Scientist: The target is a BTB domain-containing protein from Aspergillus, possibly just one domain of it, and the binder is a 70-residue minibinder.

Target sequence: MFASSDLHTLNIESPRSQYFLNPLFSDIILICDGQYFPAHRPIICLQSRYFARTIDQSLSYPEMNRTRPILLRHTPPYLLIRVLEFLYKGDYTVSSATILSAIDSGLLHENTAVTRTPNANIANAVDRDRLAIRYAACFHARVYAQAEYLVIESLHALAADRFSTALW

Starting binder: DSLQDKIFDLFELQKSNTGLTRKQKAKLFRKLAKLVQKYGDAIEEGDDDDEEEEIEEEIEELREEIKKYQ

The predicted pose of the binder on its target:
Amino acid sequence: MFASSDLHTLNIESPRSQYFLNPLFSDIILICDGQYFPAHRPIICLQSRYFARTIDQSLSYPEMNRTRPILLRHTPPYLLIRVLEFLYKGDYTVSSATILSAIDSGLLHENTAVTRTPNANIANAVDRDRLAIRYAACFHARVYAQAEYLVIESLHALAADRFSTALW
Amino acid sequence: DSLQDKIFDLFELQKSNTGLTRKQKAKLFRKLAKLVQKYGDAIEEGDDDDEEEEIEEEIEELREEIKKYQ
Repeated sequence: MFASSDLHTLNIESPRSQYFLNPLFSDIILICDGQYFPAHRPIICLQSRYFARTIDQSLSYPEMNRTRPILLRHTPPYLLIRVLEFLYKGDYTVSSATILSAIDSGLLHENTAVTRTPNANIANAVDRDRLAIRYAACFHARVYAQAEYLVIESLHALAADRFSTALW
Repeated sequence: DSLQDKIFDLFELQKSNTGLTRKQKAKLFRKLAKLVQKYGDAIEEGDDDDEEEEIEEEIEELREEIKKYQ
């Protein structure tokens, strides 16, 4: 008997979190800014009334039995990744690298000369950490706006709390 | 009232508004996020007088926009 050697049943951290951006068993695709993100209906619909209603409506047409991709016109990829991180893991990353990358991605997404210039001068790790602290409130406000758009109440609360903390 | 106080009050006003639709709230919070970025830019650049007045004007514009839906 190999009862204690069942390595396949060993305690893996949250099974839900292992499917974050994982195409295994994916049953829906999210599209934003031309990028494709695999997702799992039971996970994203549980906490988002937007996804729940959008997906439920597409399932009402039998000839459209497979779920159509969902186009997210108001969600840039860097924010969708944070939203999905929250939906799968219960939290979203707040590191300096994440915040600065999000600000740089937002500048590129807006495609304006003024927005492309200011942050290009980050020279060292201390300055990068200071700037990440400076722009954390903006980052959390943007996450909060996505929580409004996608109707994710728990993300509302987390982003609002983090916005308040970062603003002060 | 500091700019941080005014920005926080604006955030709470938008959050508590019951006359805004989901899409309207999301749009207004995106505008608020841009305003908060301008606030961060102003601090980093050290030129506070003109930029702070511009930010204060944008706060008032957003506050008036929110009141239209009360």

What is the site like?

Colleague: It is mostly helical. The binder's first helix sets F8 and F11 against a largely hydrophobic patch that includes the target's Y144, F163 and L167. Its second helix runs from the target's Y149, past A145, A141 and C138, to the basic R130 and R134. Residues numbered above 70 always belong to the target, and substitutions are always in the binder. All structures and binding effects here are computational judgments from a modelled interface, not measurements.

Scientist: Does a candidate with Q4->Y, Q37->Y and D41->V reduce the binder's affinity?

Colleague: Yes, predicted affinity falls sharply. In the starting design, Q4 rests on the target's W168, Q37 hydrogen-bonds to R142, and D41 to Y135. Valine cannot keep that bond, and tyrosine may crowd position 37, but the candidate has no reliable placement to check this against.

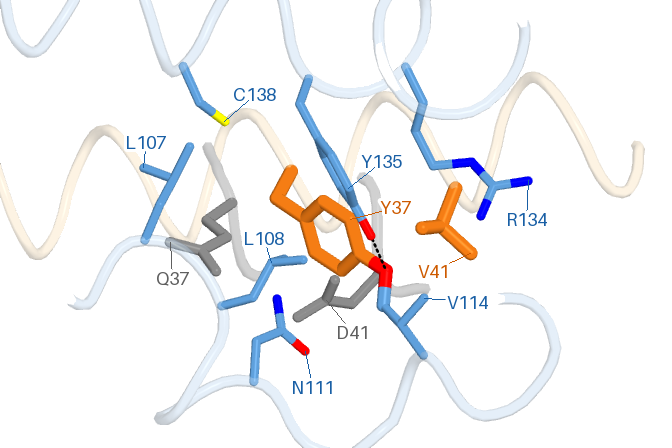
Q37->Y and D41->V near the target's R134, Y135 and C138, with old side chains gray, new ones orange and target residues blue. The close-ups each come from a single predicted structure, whose polar contacts are dashed; the text counts only contacts that most of the models share.

Scientist: Will the target be bound less tightly after I7->V, R30->N and Q37->E?

Colleague: Yes, less tightly, by prediction. V7 still meets the target's L167, and position 30 stays marginal. E37 remains against Y135 and C138 but loses the hydrogen bond to R142, and the binder's F8 leaves S164. No single substitution can be blamed.

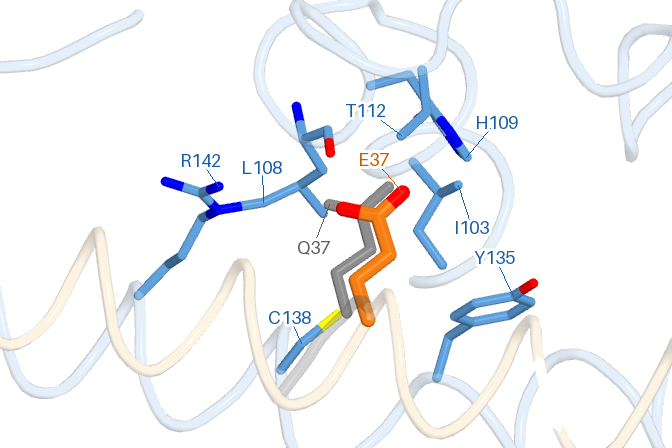
Q37->E beside the target's Y135, C138 and R142.

Scientist: With Q4->N, R22->K and A26->I, would you call the result a stronger or weaker binder?

Colleague: Much weaker, as modelled. Besides Q4's contact with W168, this disturbs the second helix, where R22 hydrogen-bonds to the target's Y149 backbone and A26 sits against that residue. Isoleucine may be too bulky there, though the new arrangement is uncertain.

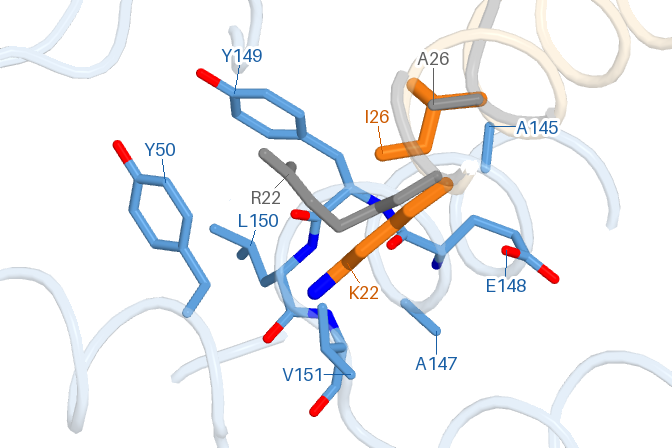
R22->K and A26->I near the target's E148, Y149 and V151, overlaid on the earlier design's pose.

Scientist: Is the candidate with R30->N, E44->D and Q70->N an upgrade?

Colleague: No, more of a predicted sidegrade, so the starting design stays the running best. The shorter D44 keeps the salt bridge to the target's R134 but gives up R130 and L131. Position 30 only grazes the target, and position 70 has no lasting contact. The binder's Q37 also loses its bond to R142, so that bond looks dispensable.

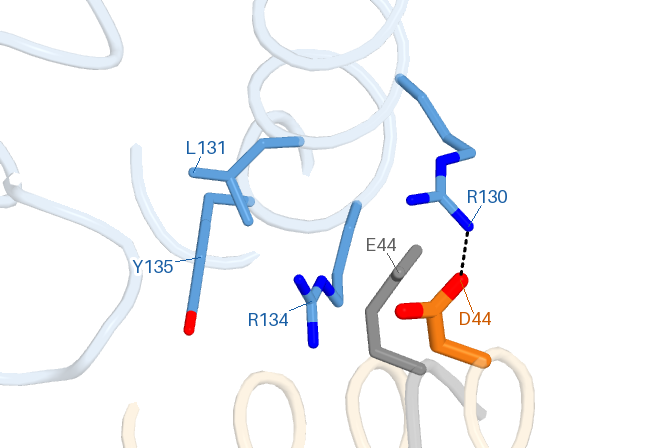
E44->D beside the target's R130, L131 and R134.

Scientist: Do Q4->L, K15->E and R30->N reduce binding?

Colleague: Yes, the prediction is a large reduction, with no dependable bound structure. Q4 touches the target's W168 and K15 lies against Y144. Since R30->N is tolerated in the previous candidate, suspicion falls on the other substitutions, perhaps because glutamate brings negative charge near the target's E148.

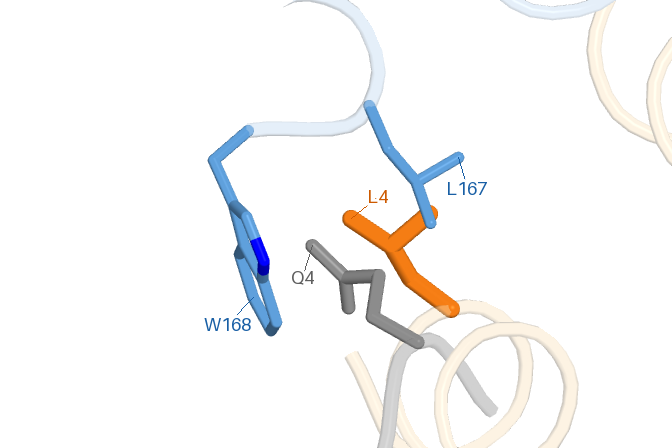
Q4->L beside the target's L167 and W168.

Scientist: What is the consequence of Q37->E, G40->R and E44->R?

Colleague: Decline, and the computed drop is large. Where G40 hardly reaches the target, R40 hydrogen-bonds to the backbone of R134, A166 and L167. But R44 forfeits the salt bridges to R130 and R134, E37 lacks the bond to R142, and the binder's I43 leaves R134. Adding positive charge beside target arginines plausibly outweighs the new bonds.

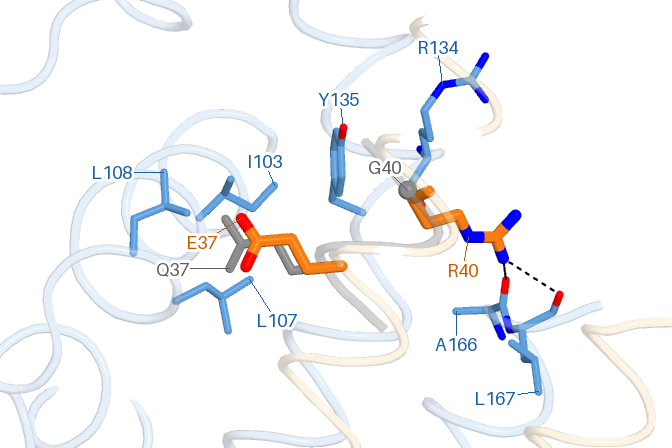
Q37->E and G40->R near the target's R134, Y135, A166 and L167.

Scientist: Do F11->Y, F29->V and I43->D reduce affinity?

Colleague: Yes, modelled affinity drops steeply. F11 nestles among the target's Y144, A160 and F163, F29 covers Y144 and A145, and I43 leans on R134. Each substitution adds polarity or removes hydrophobic bulk, which probably leaves this surface poorly covered, but no trustworthy pose emerges.

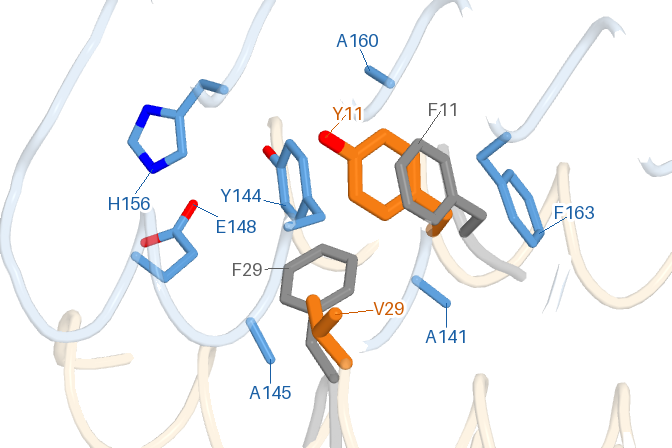
F11->Y and F29->V near the target's Y144, A145 and F163, overlaid on the earlier design's pose.

Scientist: Is the target bound less tightly after K6->Q, K34->D and G40->E?

Colleague: No, more tightly in the prediction, and this candidate becomes the running best. K34 only brushes the target's E110, whereas D34 forms a salt bridge with R142. E40 fills the space glycine leaves beside R134 and Y135 and hydrogen-bonds to the backbone of A137 and C138. Position 6 stays off the interface. Some contacts fade, including I43's with R134, but acids seem to suit this basic stretch. The credit is shared.

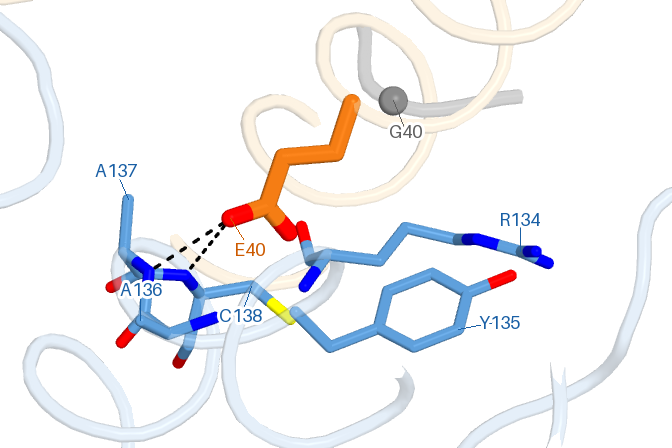
G40->E beside the target's R134, Y135, A137 and C138.

Scientist: Building on that, do A33->R, Q37->Y and D41->R make a stronger or weaker binder?

Colleague: Far weaker, the prediction says, and its position on the target is unclear. A33 fits against the target's A141 and R142, so arginine there would bring both bulk and repulsion. Q37's bond to R142 and D41's to Y135 are also at stake, as in the earlier candidate containing Q37->Y.

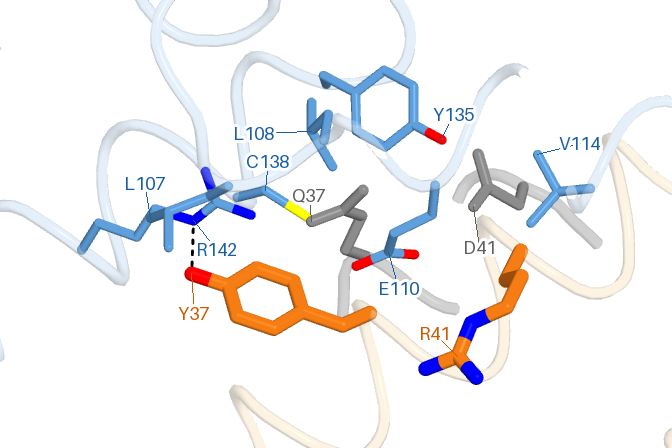
Q37->Y and D41->R near the target's Y135, C138 and R142.

Scientist: Are I7->S, K23->E and D41->H an upgrade?

Colleague: No, a large predicted downgrade, without a settled pose. I7 gives the target's L167 a hydrophobic partner that serine would hardly replace. K23 only skims Y149, while D41 touches N111 and bonds to Y135. Each replacement of D41 so far accompanies a steep fall, though never alone.

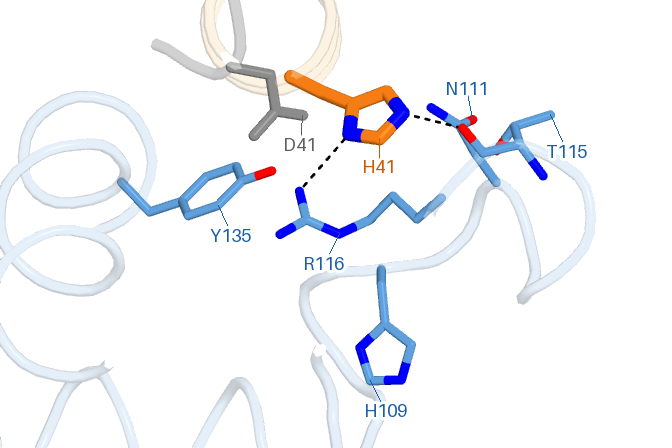
D41->H near the target's N111 and Y135.

Scientist: Do D5->M, A33->I and V36->Y reduce binding?

Colleague: Yes, computed binding is greatly reduced. D5 rests on the target's W168, A33 lies close to A141, and V36 tucks against A137, C138 and F163. Larger side chains at 33 and 36 could prop the helix away from the target, an inference only, since the model cannot place this candidate securely.

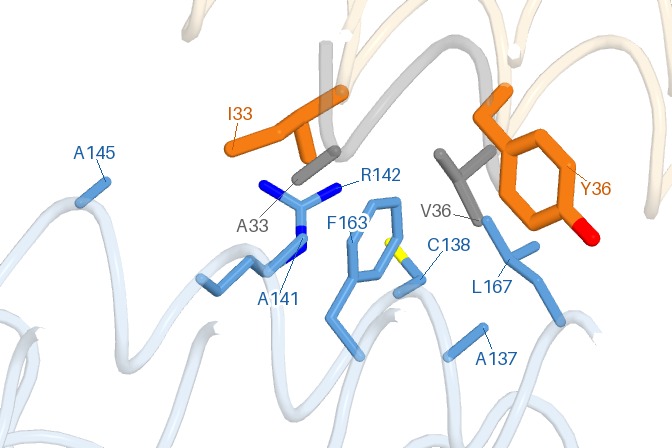
A33->I and V36->Y near the target's A137, C138, A141 and F163.

Scientist: What verdict fits F11->Y, E40->M and E45->L?

Colleague: Decline, as predicted. Y11 keeps the target's Y144 and F163 but loses A160, perhaps because its hydroxyl fits poorly. M40 stays against R134 and Y135 without the backbone hydrogen bonds, and L45 trades a bond to N111 for contact with L107. The binder's V36 also leaves F163. New salt bridges from R22 to E148 and E153 apparently do not compensate.

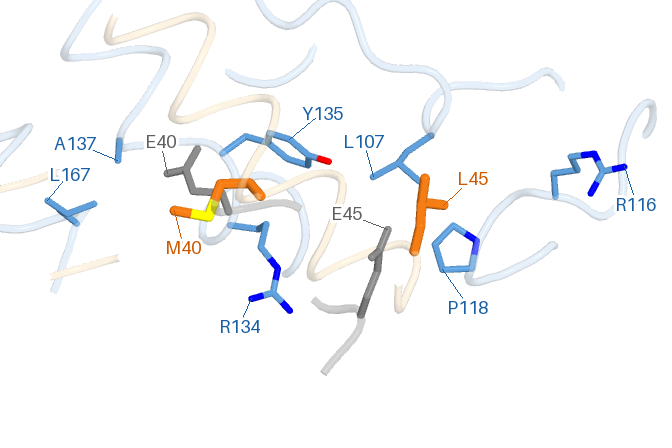
E40->M and E45->L near the target's L107, R134, Y135 and A137.

Scientist: Do Q4->R, F29->M and L32->F reduce affinity?

Colleague: No, predicted affinity increases, and all three carry forward in the new running best. L32 has no consistent contact, whereas F32 reaches the target's A141 and F163. Flexible M29 keeps Y144 and A145 covered, possibly making room for that ring. R4 stays against L167 and W168, without glutamine's backbone hydrogen bond. Elsewhere, the binder's Q14 gains a bond to Y144 as K15 leaves it. Fuller hydrophobic packing is a plausible reason, though no substitution is isolated.

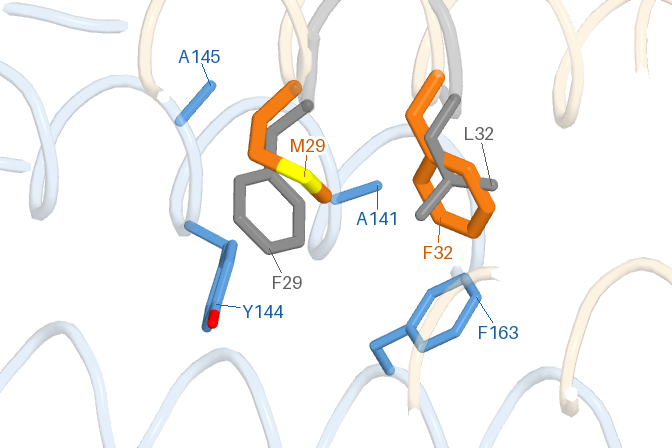
F29->M and L32->F beside the target's A141, Y144, A145 and F163.

Scientist: Will the target be bound less tightly after F8->K, K25->R and E40->A?

Colleague: No, about equally tightly in the model, so the running best stands. K8 surrenders most of F8's contact with the target's L167 and W168, and A40 loses the backbone bonds to A137 and C138. Meanwhile R25 and the binder's R22 gain salt bridges to E148. Either those offset the losses, or F8 and E40 matter less than their contacts suggest.

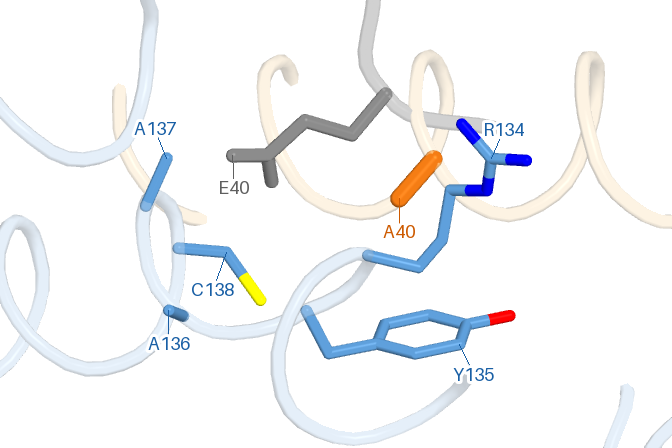
E40->A beside the target's R134, Y135, A137 and C138.

Scientist: Would R22->H, K23->A and R30->N give a stronger or weaker binder?

Colleague: Neither; predicted binding is comparable, and the substitutions are not kept. R22 bonds to the target's Y149 backbone but sits near the target's like-charged R53. H22 avoids that and bonds to E148 instead. A23 gains contact with Y149, N30 gives up H74, and the binder's E44 loses its bridge to R130. The trades appear to balance.

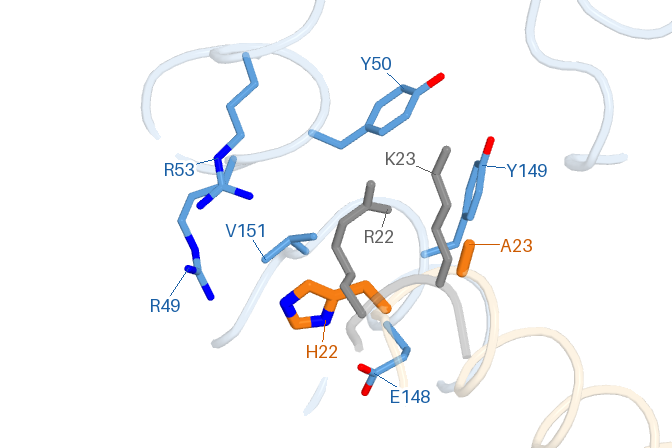
R22->H and K23->A near the target's R53, E148, Y149 and V151.

Scientist: Is the candidate with R4->I, R22->E and I43->R an upgrade?

Colleague: No, a severe downgrade by prediction, with no convincing bound arrangement. R4's contacts with the target's L167 and W168 are at risk. E22 would replace the donor to Y149's backbone with an acid near E148, and R43 would face R134 where isoleucine lies. Repulsion at either spot is plausible but unconfirmed.

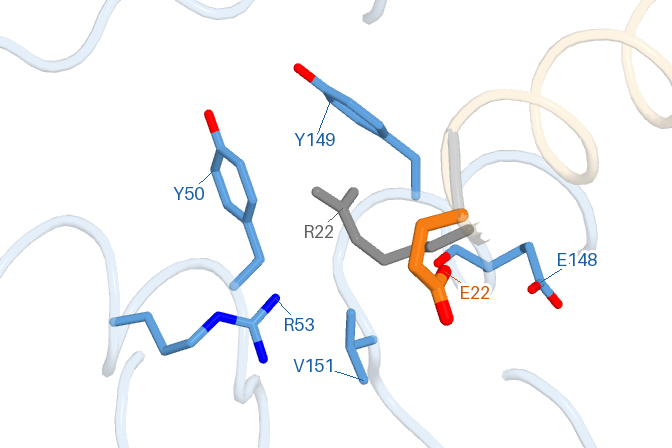
R22->E near the target's R53, E148 and Y149, overlaid on the earlier design's pose.

Scientist: Which design is best overall?

Colleague: The one carrying Q4->R, K6->Q, F29->M, L32->F, K34->D and G40->E. Its predicted binding is far better than the starting design's, and its interface is modelled with confidence.

Final binder: DSLRDQIFDLFELQKSNTGLTRKQKAKLMRKFADLVQKYEDAIEEGDDDDEEEEIEEEIEELREEIKKYQ

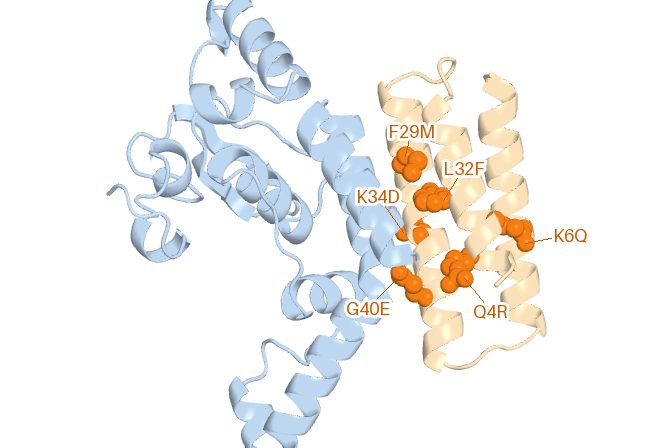
The whole final complex, with the target pale blue, the binder pale orange and side chains that differ from the start as orange spheres.

Scientist: So what does this target want from a binder?

Colleague: With the caution that substitutions always come in groups, the predictions favor hydrophobic side chains at binder positions 7, 11, 29 and 32, covering the target's L167, F163, Y144 and A141. They favor small ones at 26, 33 and 36, where the second helix lies close. Toward the basic end they favor polar and acidic partners: D34 for R142, Q37 and D41 around Y135, and an acid at 44 for R134. E40 suits that region too, although alanine is tolerated there in one candidate. Position 22 does well with arginine or histidine, while 8 and 30 seem forgiving. They argue against bulk at 33, 36 and 37, added polarity at 7 and 11, acids near E148, and arginines facing the target's R130, R134 or R142.